The binder covered two patches on its target, a tetratricopeptide repeat protein from Chromatiaceae. One was a leucine-rich helix at the N-terminus. The other lay mainly along a helix near the C-terminus, where isoleucines sat among charged side chains.

Target sequence: MPKAALAHLIKLGNRLSKRHGRQLARIASLAIAGALLSGCPADPMGPDNRMALIAFGRCDYQQAMQLTERVIEQEKDVYHVQRAWVLKAAILHDMGKTAAAEAIYPEIEAAWKAVRKSTLKTNRRERDIAIMIDIAHNERQSNGLPVDCDR

The starting design, a 73-residue minibinder with three helices: MTEEERKEYEEFKSLLLKFIRNGPFSIPAFEEIEEILAALIEELKNDEGAEDLYEEFEDLYFRLQYRRFKQNQ

This is the structural model for those sequences.
């Protein structure tokens, strides 16, 4: 990315983040989040889900599922659990186990409601699942692996 | 939200996607973009006319954090 384009991104982003005049509150929140970044409350995935996503990107479906299910079964952080349910559906879809993936959609919806206090829309569920798959496919391409894991 | 404002958010989204796709970048660059995006998301959280943008920028924040995490592995 050219240096001028990066400067424009930063300038435009700063202008947009200040449109509604809440600059002081936002600055205070960012400073706190920045100081806690390595174990941060702003980390909705958590380390086990990220390791699962890495395994998923390496065609290691067994390890990816094992880590994902560990989050679902053992973690109390509702944000981590919500992301783990989405990731489980992504893994199942990418394995071609469509019926199994669809069978957990009610769990995805329940986990969303626990976090967001709202009803999960179909297009948001589809987008959240697709992003997990896209990340895994991009990782495979970057590491010279077949995108479909030779399935 | 005005049409002009929406166009500016769409431009920012396009530039952010280019940043994410065209790494690697320095850790300070990631941190600055993450701070800006977090502030932008918090601003949009309370804007009833911007739910679609709010959700899209949350997704991009997730991708950006993952991209930084992978670069530091």
């Amino acid at each position: 990315m050219p240096k001028a384009a990066l400067a424009h991104l930063i300038k435009l982003g700063n202008r947009l983040s200040k449109r509604h005049g809440r600059q002081l509150a936002r600055i205070a929140s960012l400073a706190i989040a920045g100081a806690l970044l390595s174990g941060c409350p702003a980390d909705p995935m958590g380390p086990d889900n990220r390791m699962a996503l890495i395994a998923f990107g390496r065609c290691d479906y067994q390890q990816a599922m094992q880590l994902t299910e560990r989050v679902i079964e053992q973690e109390k952080d509702v944000y981590h659990v919500q992301r783990a349910w989405v990731l489980k559906a992504a893994i199942l879809h990418d394995m071609g186990k469509t019926a199994a993936a669809e069978a957990i959609y009610p769990e995805i919806e329940a986990a969303w409601k626990a976090v967001r206090k709202s009803t999960l829309k179909t297009n948001r569920r589809e987008r959240d699942i697709a992003i997990m798959i896209d990340i895994a496919h991009n990782e495979r391409q970057s590491n010279g692996l077949p995108v479909d894991c030779d399935r | 939200m005005t049409e002009e404002e929406r166009k500016e958010y769409e431009e920012f989204k396009s530039l952010l996607l280019k940043f994410i796709r065209n790494g690697p970048f320095s850790i300070p660059a990631f941190e600055e973009i993450e701070e800006i995006l977090a502030a932008l998301i918090e601003e949009l959280k309370n804007d009833e006319g911007a739910e679609d943008l709010y959700e899209e920028f949350e997704d991009l924040y997730f991708r950006l954090q993952y991209r930084r995490f992978k670069q530091n592995q």

Binder helices 1 and 2 met the first patch, and helix 3 the second. Every structure and effect on binding described here came from computation, not experiment. Each candidate was made from the working design, the best so far, and compared with it.

The first candidate, E11D/F25N/D47E, was predicted to bind worse. Binder E11 had hydrogen-bonded to target H8, F25 had rested on target M1, and D47 had only grazed target H20. The shorter aspartate or the loss of an aromatic ring may have mattered, but the model gave no reliable pose to examine.

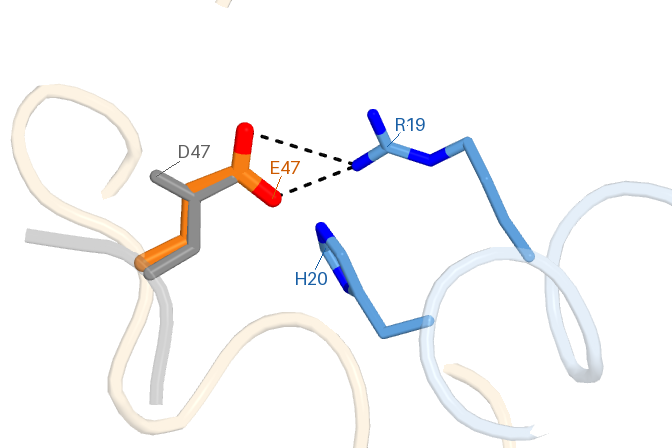
D47E near target R19 and H20, with the old side chain gray, the new one orange and target residues blue. The close-ups each come from a single predicted structure, whose polar contacts are dashed; the discussion ignores those that don't recur across predictions.

E11L/E43Y left predicted affinity about the same. Binder L11 still touched target L12 and Y43 still touched target H20, but the hydrogen bonds to target H8 and H20 disappeared. Those bonds seemed dispensable, at least when nonpolar packing remained. The starting design was kept.

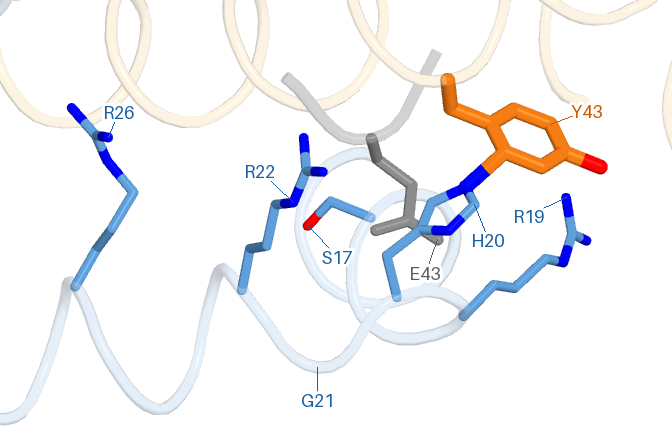
E43Y with target S17, R19, H20 and their neighbors.

With E5M/D59L, predicted affinity decreased. Binder E5 had formed a salt bridge with target R19, and D59 had paired with target R124 and R127. Neither nonpolar replacement could supply such a charge, a possible reason why no dependable complex emerged.

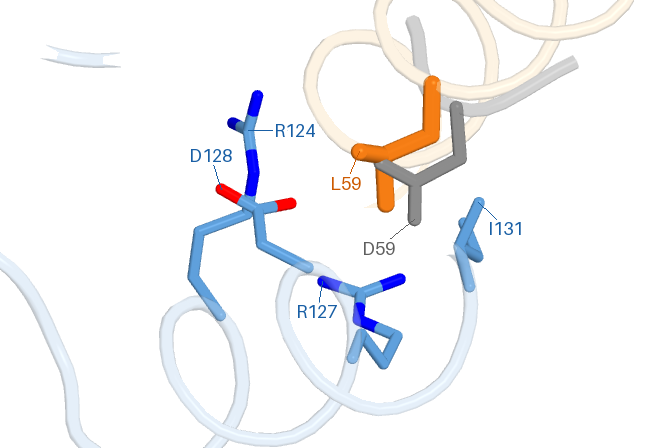
D59L among target R124, R127, D128 and I131.

L15K/D59Y was less likely to bind, by the model, and its placement was uncertain. Binder L15 had nestled against target M1, H8 and L9, a largely nonpolar spot that probably suited lysine poorly. Tyrosine also put a bulky ring where D59 had made salt bridges, so either change could have been responsible.

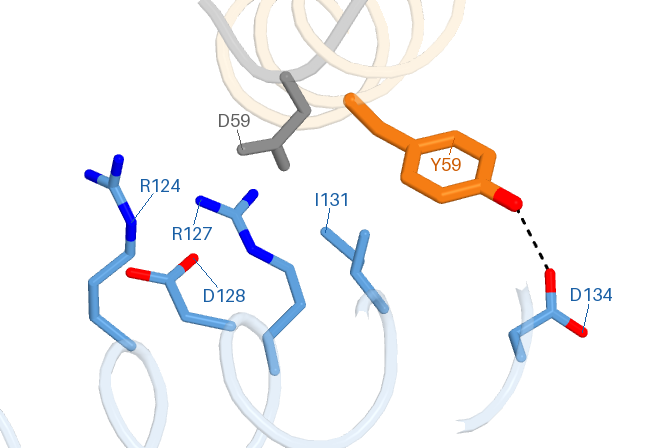
D59Y with target R124, R127, D128, I131 and D134.

The single replacement F12L was predicted to be harmless, though it brought no gain and was not adopted. Leucine kept the phenylalanine's contacts with target L12, G13 and L16. It lost target L9, which the binder's own L16 now touched. An aromatic ring was apparently unnecessary here.

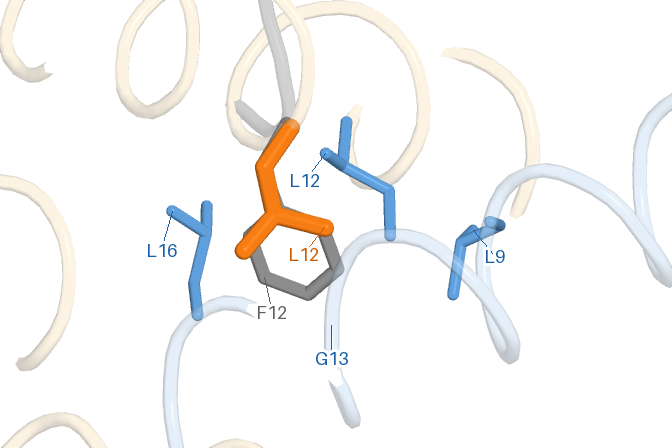
F12L against target L9, L12, G13 and L16.

Predicted affinity was lower for E58Q/F69Y. Binder E58 had formed salt bridges with target R116 and R124, which neutral glutamine could not reproduce, while tyrosine added a hydroxyl to the ring that had leaned on target R50. Without a trustworthy pose, the cause stayed open.

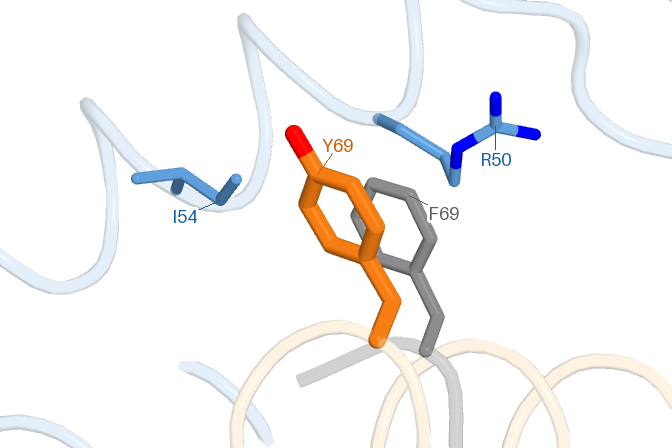
F69Y beside target R50 and I54.

N46P/E51R/F69Y was predicted to be harmful and yielded no convincing complex. Binder N46 had made no lasting target contact, but proline could have disturbed its helix. E51R turned the salt-bridge partner of target K121 into a like charge. F69Y was again present, and again inseparable from its companions.

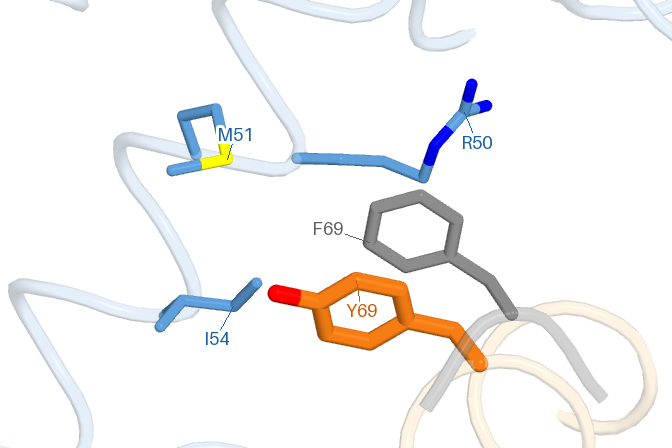
F69Y, laid onto the earlier design's pose, with target R50, M51 and I54.

For D59Q/R63W, predicted affinity was far higher. Binder D59, despite its salt bridges, had sat close to the like charge of target D128. Glutamine hydrogen-bonded to that aspartate instead and kept the packing on target I131. At binder position 63, arginine had touched target I131 and paired with D134, whereas tryptophan spread across target I131, D134, I135 and N138. Relieved repulsion and broader packing were both plausible causes. This became the working design.

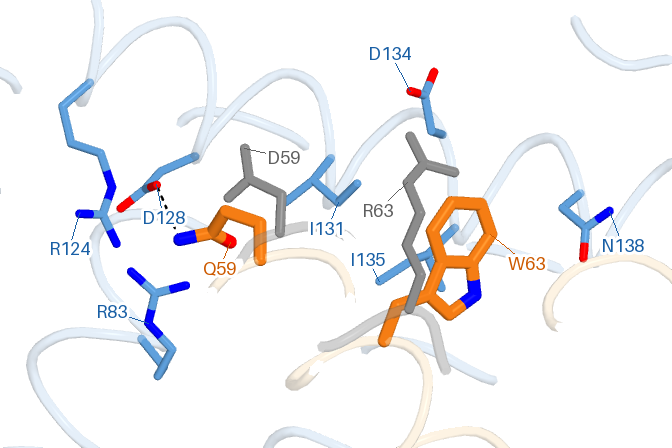
D59Q/R63W with target residues including D128, I131, D134, I135 and N138.

W63Y made the binder much less likely to bind, by the model. The tryptophan had covered the target from I131 to N138, and with tyrosine no pose could be trusted. The larger ring seemed important in this particular design.

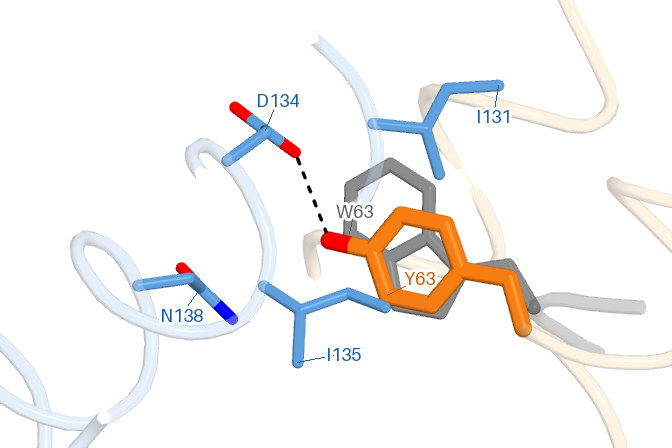
W63Y facing target I131, D134, I135 and N138.

A39V/W63V was predicted to bind far worse, again without a settled pose. Binder A39 had only brushed target S17. Valine at 63 was probably too short to cover the tryptophan's patch, although two valines, which favor helices only weakly, could also have strained the fold.

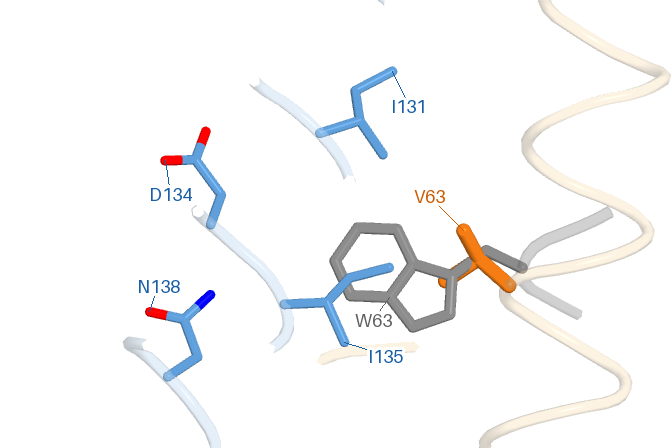
W63V facing target I131, D134, I135 and N138.

Predicted affinity decreased sharply with F25N/L40F/F62Y. Binder F25 had touched target M1, L40 had touched target L16 and S17, and F62 had lain against target R83. The replacements made these packing residues more polar or bulkier, but the model could not place the binder well enough to show which mattered.

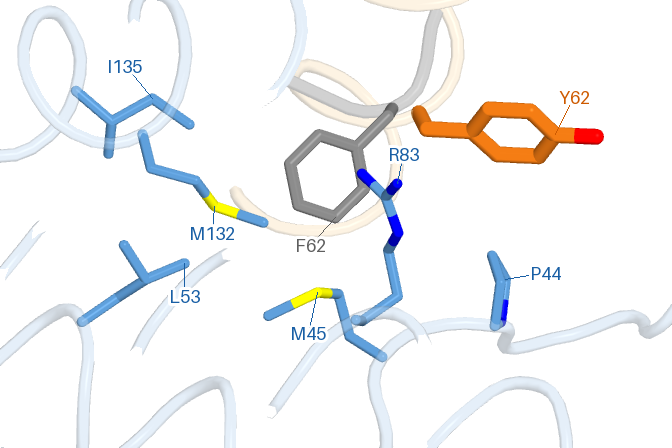
F62Y, laid onto the earlier design's pose, with target P44, M45, L53, R83, M132 and I135.

On its own, E32A was predicted to be harmful. Binder E32 had lain against target I10, and alanine made no consistent contact. A glutamate has nonpolar carbons below its charged tip, and their reach was probably what was lost.

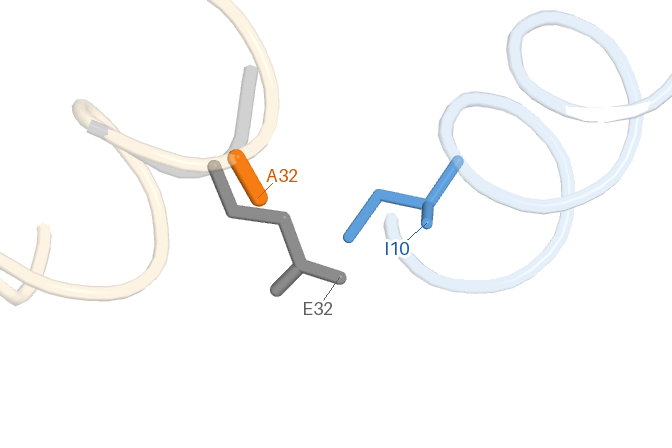
E32A next to target I10.

F25V/E55R had lower predicted affinity. Valine gave up the contact with target M1, and arginine lost both the packing on target R124 and the salt bridge with target R127. The binder shifted, also breaking the bridges from its E51 and E58 to target K121 and R116. Charge reversal beside this basic cluster was a likely contributor.

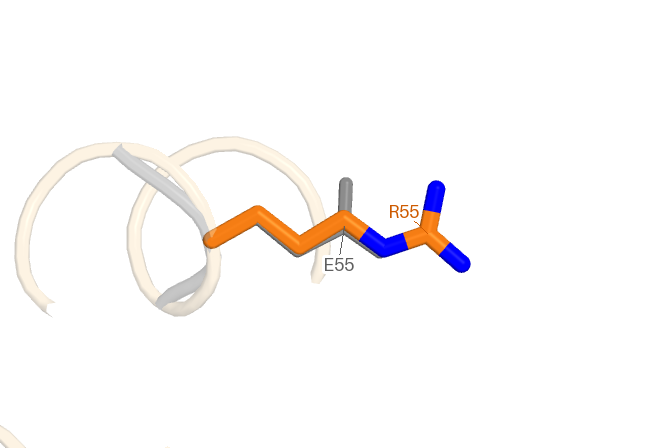
E55R, with the old binder laid onto the new pose and no target residue close enough to draw.

E8D/E43P/D47R was much less likely to bind, by the model, which found no credible arrangement. In the working design, binder E8 and D47 had paired with target R15 and R19, and E43 had hydrogen-bonded to the backbone of target H20. A shortened acid, a proline within a helix and a reversed charge could each have done damage.

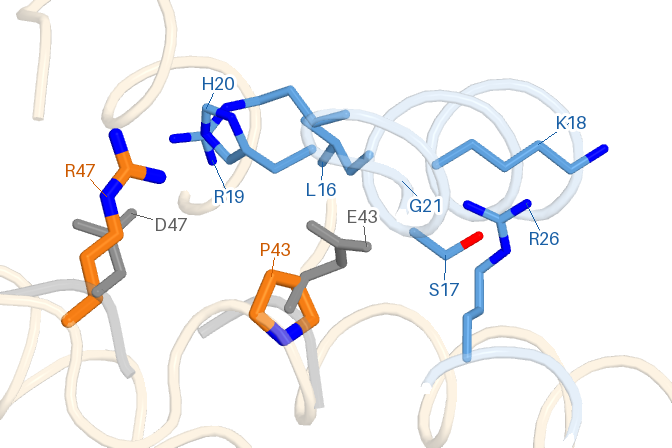
E43P/D47R, laid onto the earlier design's pose, near target S17, R19, H20 and their neighbors.

E35F/A38L/E58F was predicted to be very harmful. Binder positions 35 and 38 made no stable target contact before or after. F58 reached target P44 and Y79 but gave up the salt bridges with target R116 and R124, and those from binder E51 and E55 vanished too. The new packing apparently could not replace that charged network.

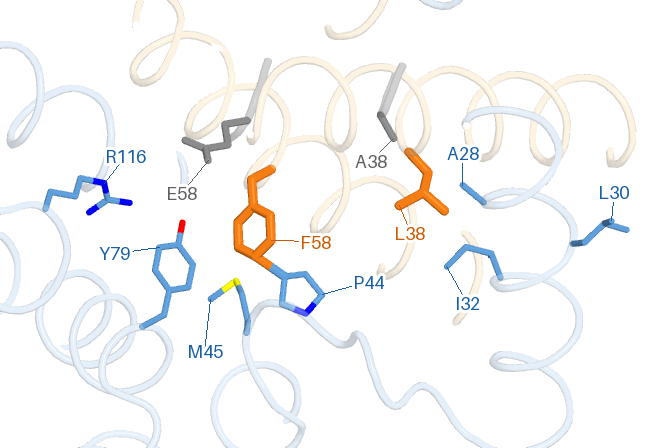
E58F/A38L with target residues including P44, M45, Y79 and R116.

Predicted affinity increased with Y66W/F69W. Binder W66 kept the tyrosine's contacts with target R50, L53, I54, I135 and E139, while W69 added target I54 to the existing contact with R50. The larger rings probably covered this partly nonpolar surface more fully. Both were carried forward.

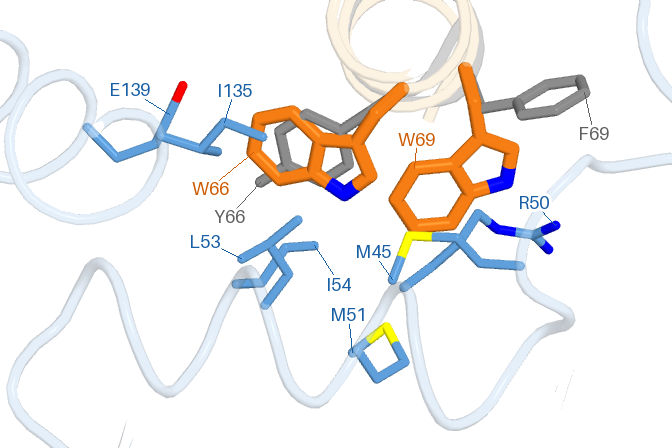
Y66W/F69W with target residues including R50, L53, I54, I135 and E139.

For Y9W/E35I/I36F, predicted affinity was far lower. Binder W9 kept target L16 and added H20, and I35 reached target A31. F36 kept target G13 but traded I10 and N14 for L24, while binder L15 and L40 lost their contacts with target M1 and L16. The added bulk seemed to disturb the fit along the target's N-terminal helix.

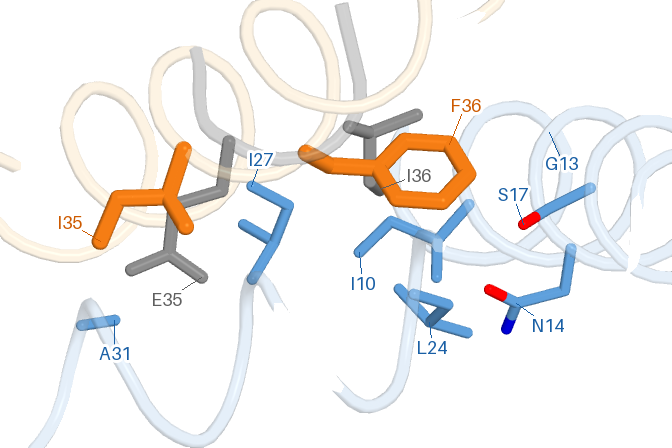
I36F/E35I with target residues including I10, G13, N14, L24 and A31.

L40M/W63Y/K70R was predicted to bind better and became the working design. Binder M40 added target G13 to its contact with L16. R70 kept the salt bridge with target E139 and gained packing on I54, despite approaching the like charge of target R58. Y63 lost target N138 but still covered I131, D134 and I135, and hydrogen-bonded to D134.

W63Y alone had been predicted to be very harmful earlier. Its effect may have depended on the tryptophans now at binder 66 and 69, or the accompanying replacements may have outweighed a cost.

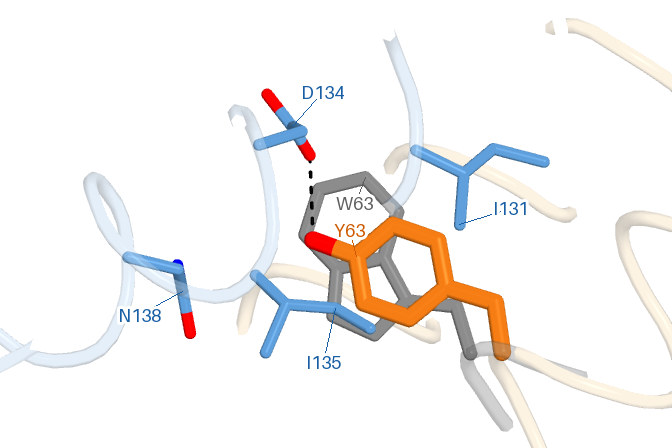
W63Y beside target I131, D134, I135 and N138.

E56Q was predicted to be helpful and was kept. Binder position 56 lay against target R127 both before and after, and a few contacts elsewhere were lost, so the contacts did not explain the gain.

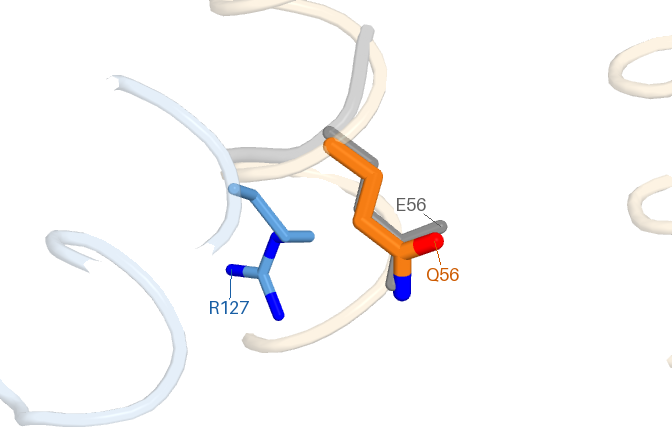
E56Q beside target R127.

The best design overall therefore differed from the start by L40M/E56Q/D59Q/R63Y/Y66W/F69W/K70R. It was predicted to bind far better, with a confidently modelled interface.

Final sequence: MTEEERKEYEEFKSLLLKFIRNGPFSIPAFEEIEEILAAMIEELKNDEGAEDLYEQFEQLYFYLQWRRWRQNQ

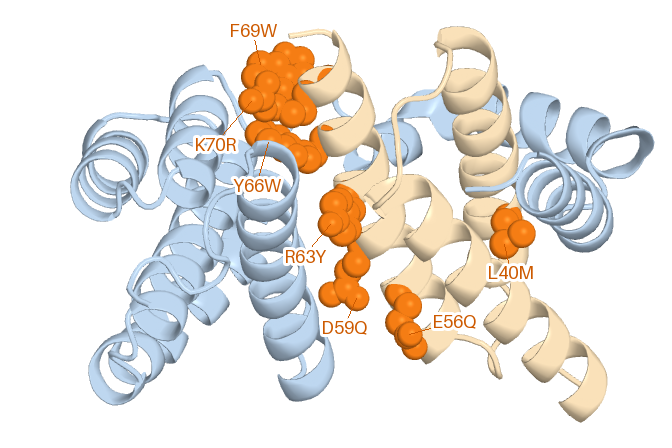
The final complex, with the target pale blue, the binder pale orange and side chains that differ from the start shown as orange spheres.

On the target's N-terminal helix, the predictions favored keeping the nonpolar face formed by binder F12, L15, F19, F25, I33 and I36. Leucine could serve at binder 12, methionine suited 40, and 32 needed more reach than alanine to meet target I10.

On the other patch, they favored aromatic side chains at binder 62, 63, 66 and 69, covering target I131, I135, L53 and I54. Tryptophans did well together at 66 and 69, while tyrosine at 63 did well only in the later setting. The favored polar pattern was acids at binder 51, 55 and 58 facing target R116, K121, R124 and R127, glutamines at 56 and 59, and a positive side chain at 70 for target E139.

The predictions argued against removing or reversing those three acids, putting a charge at binder 15, shrinking 63 to valine, adding bulk around 36 and introducing helical prolines. These warnings came from combined replacements, so they were less certain than the lessons from positions tested alone.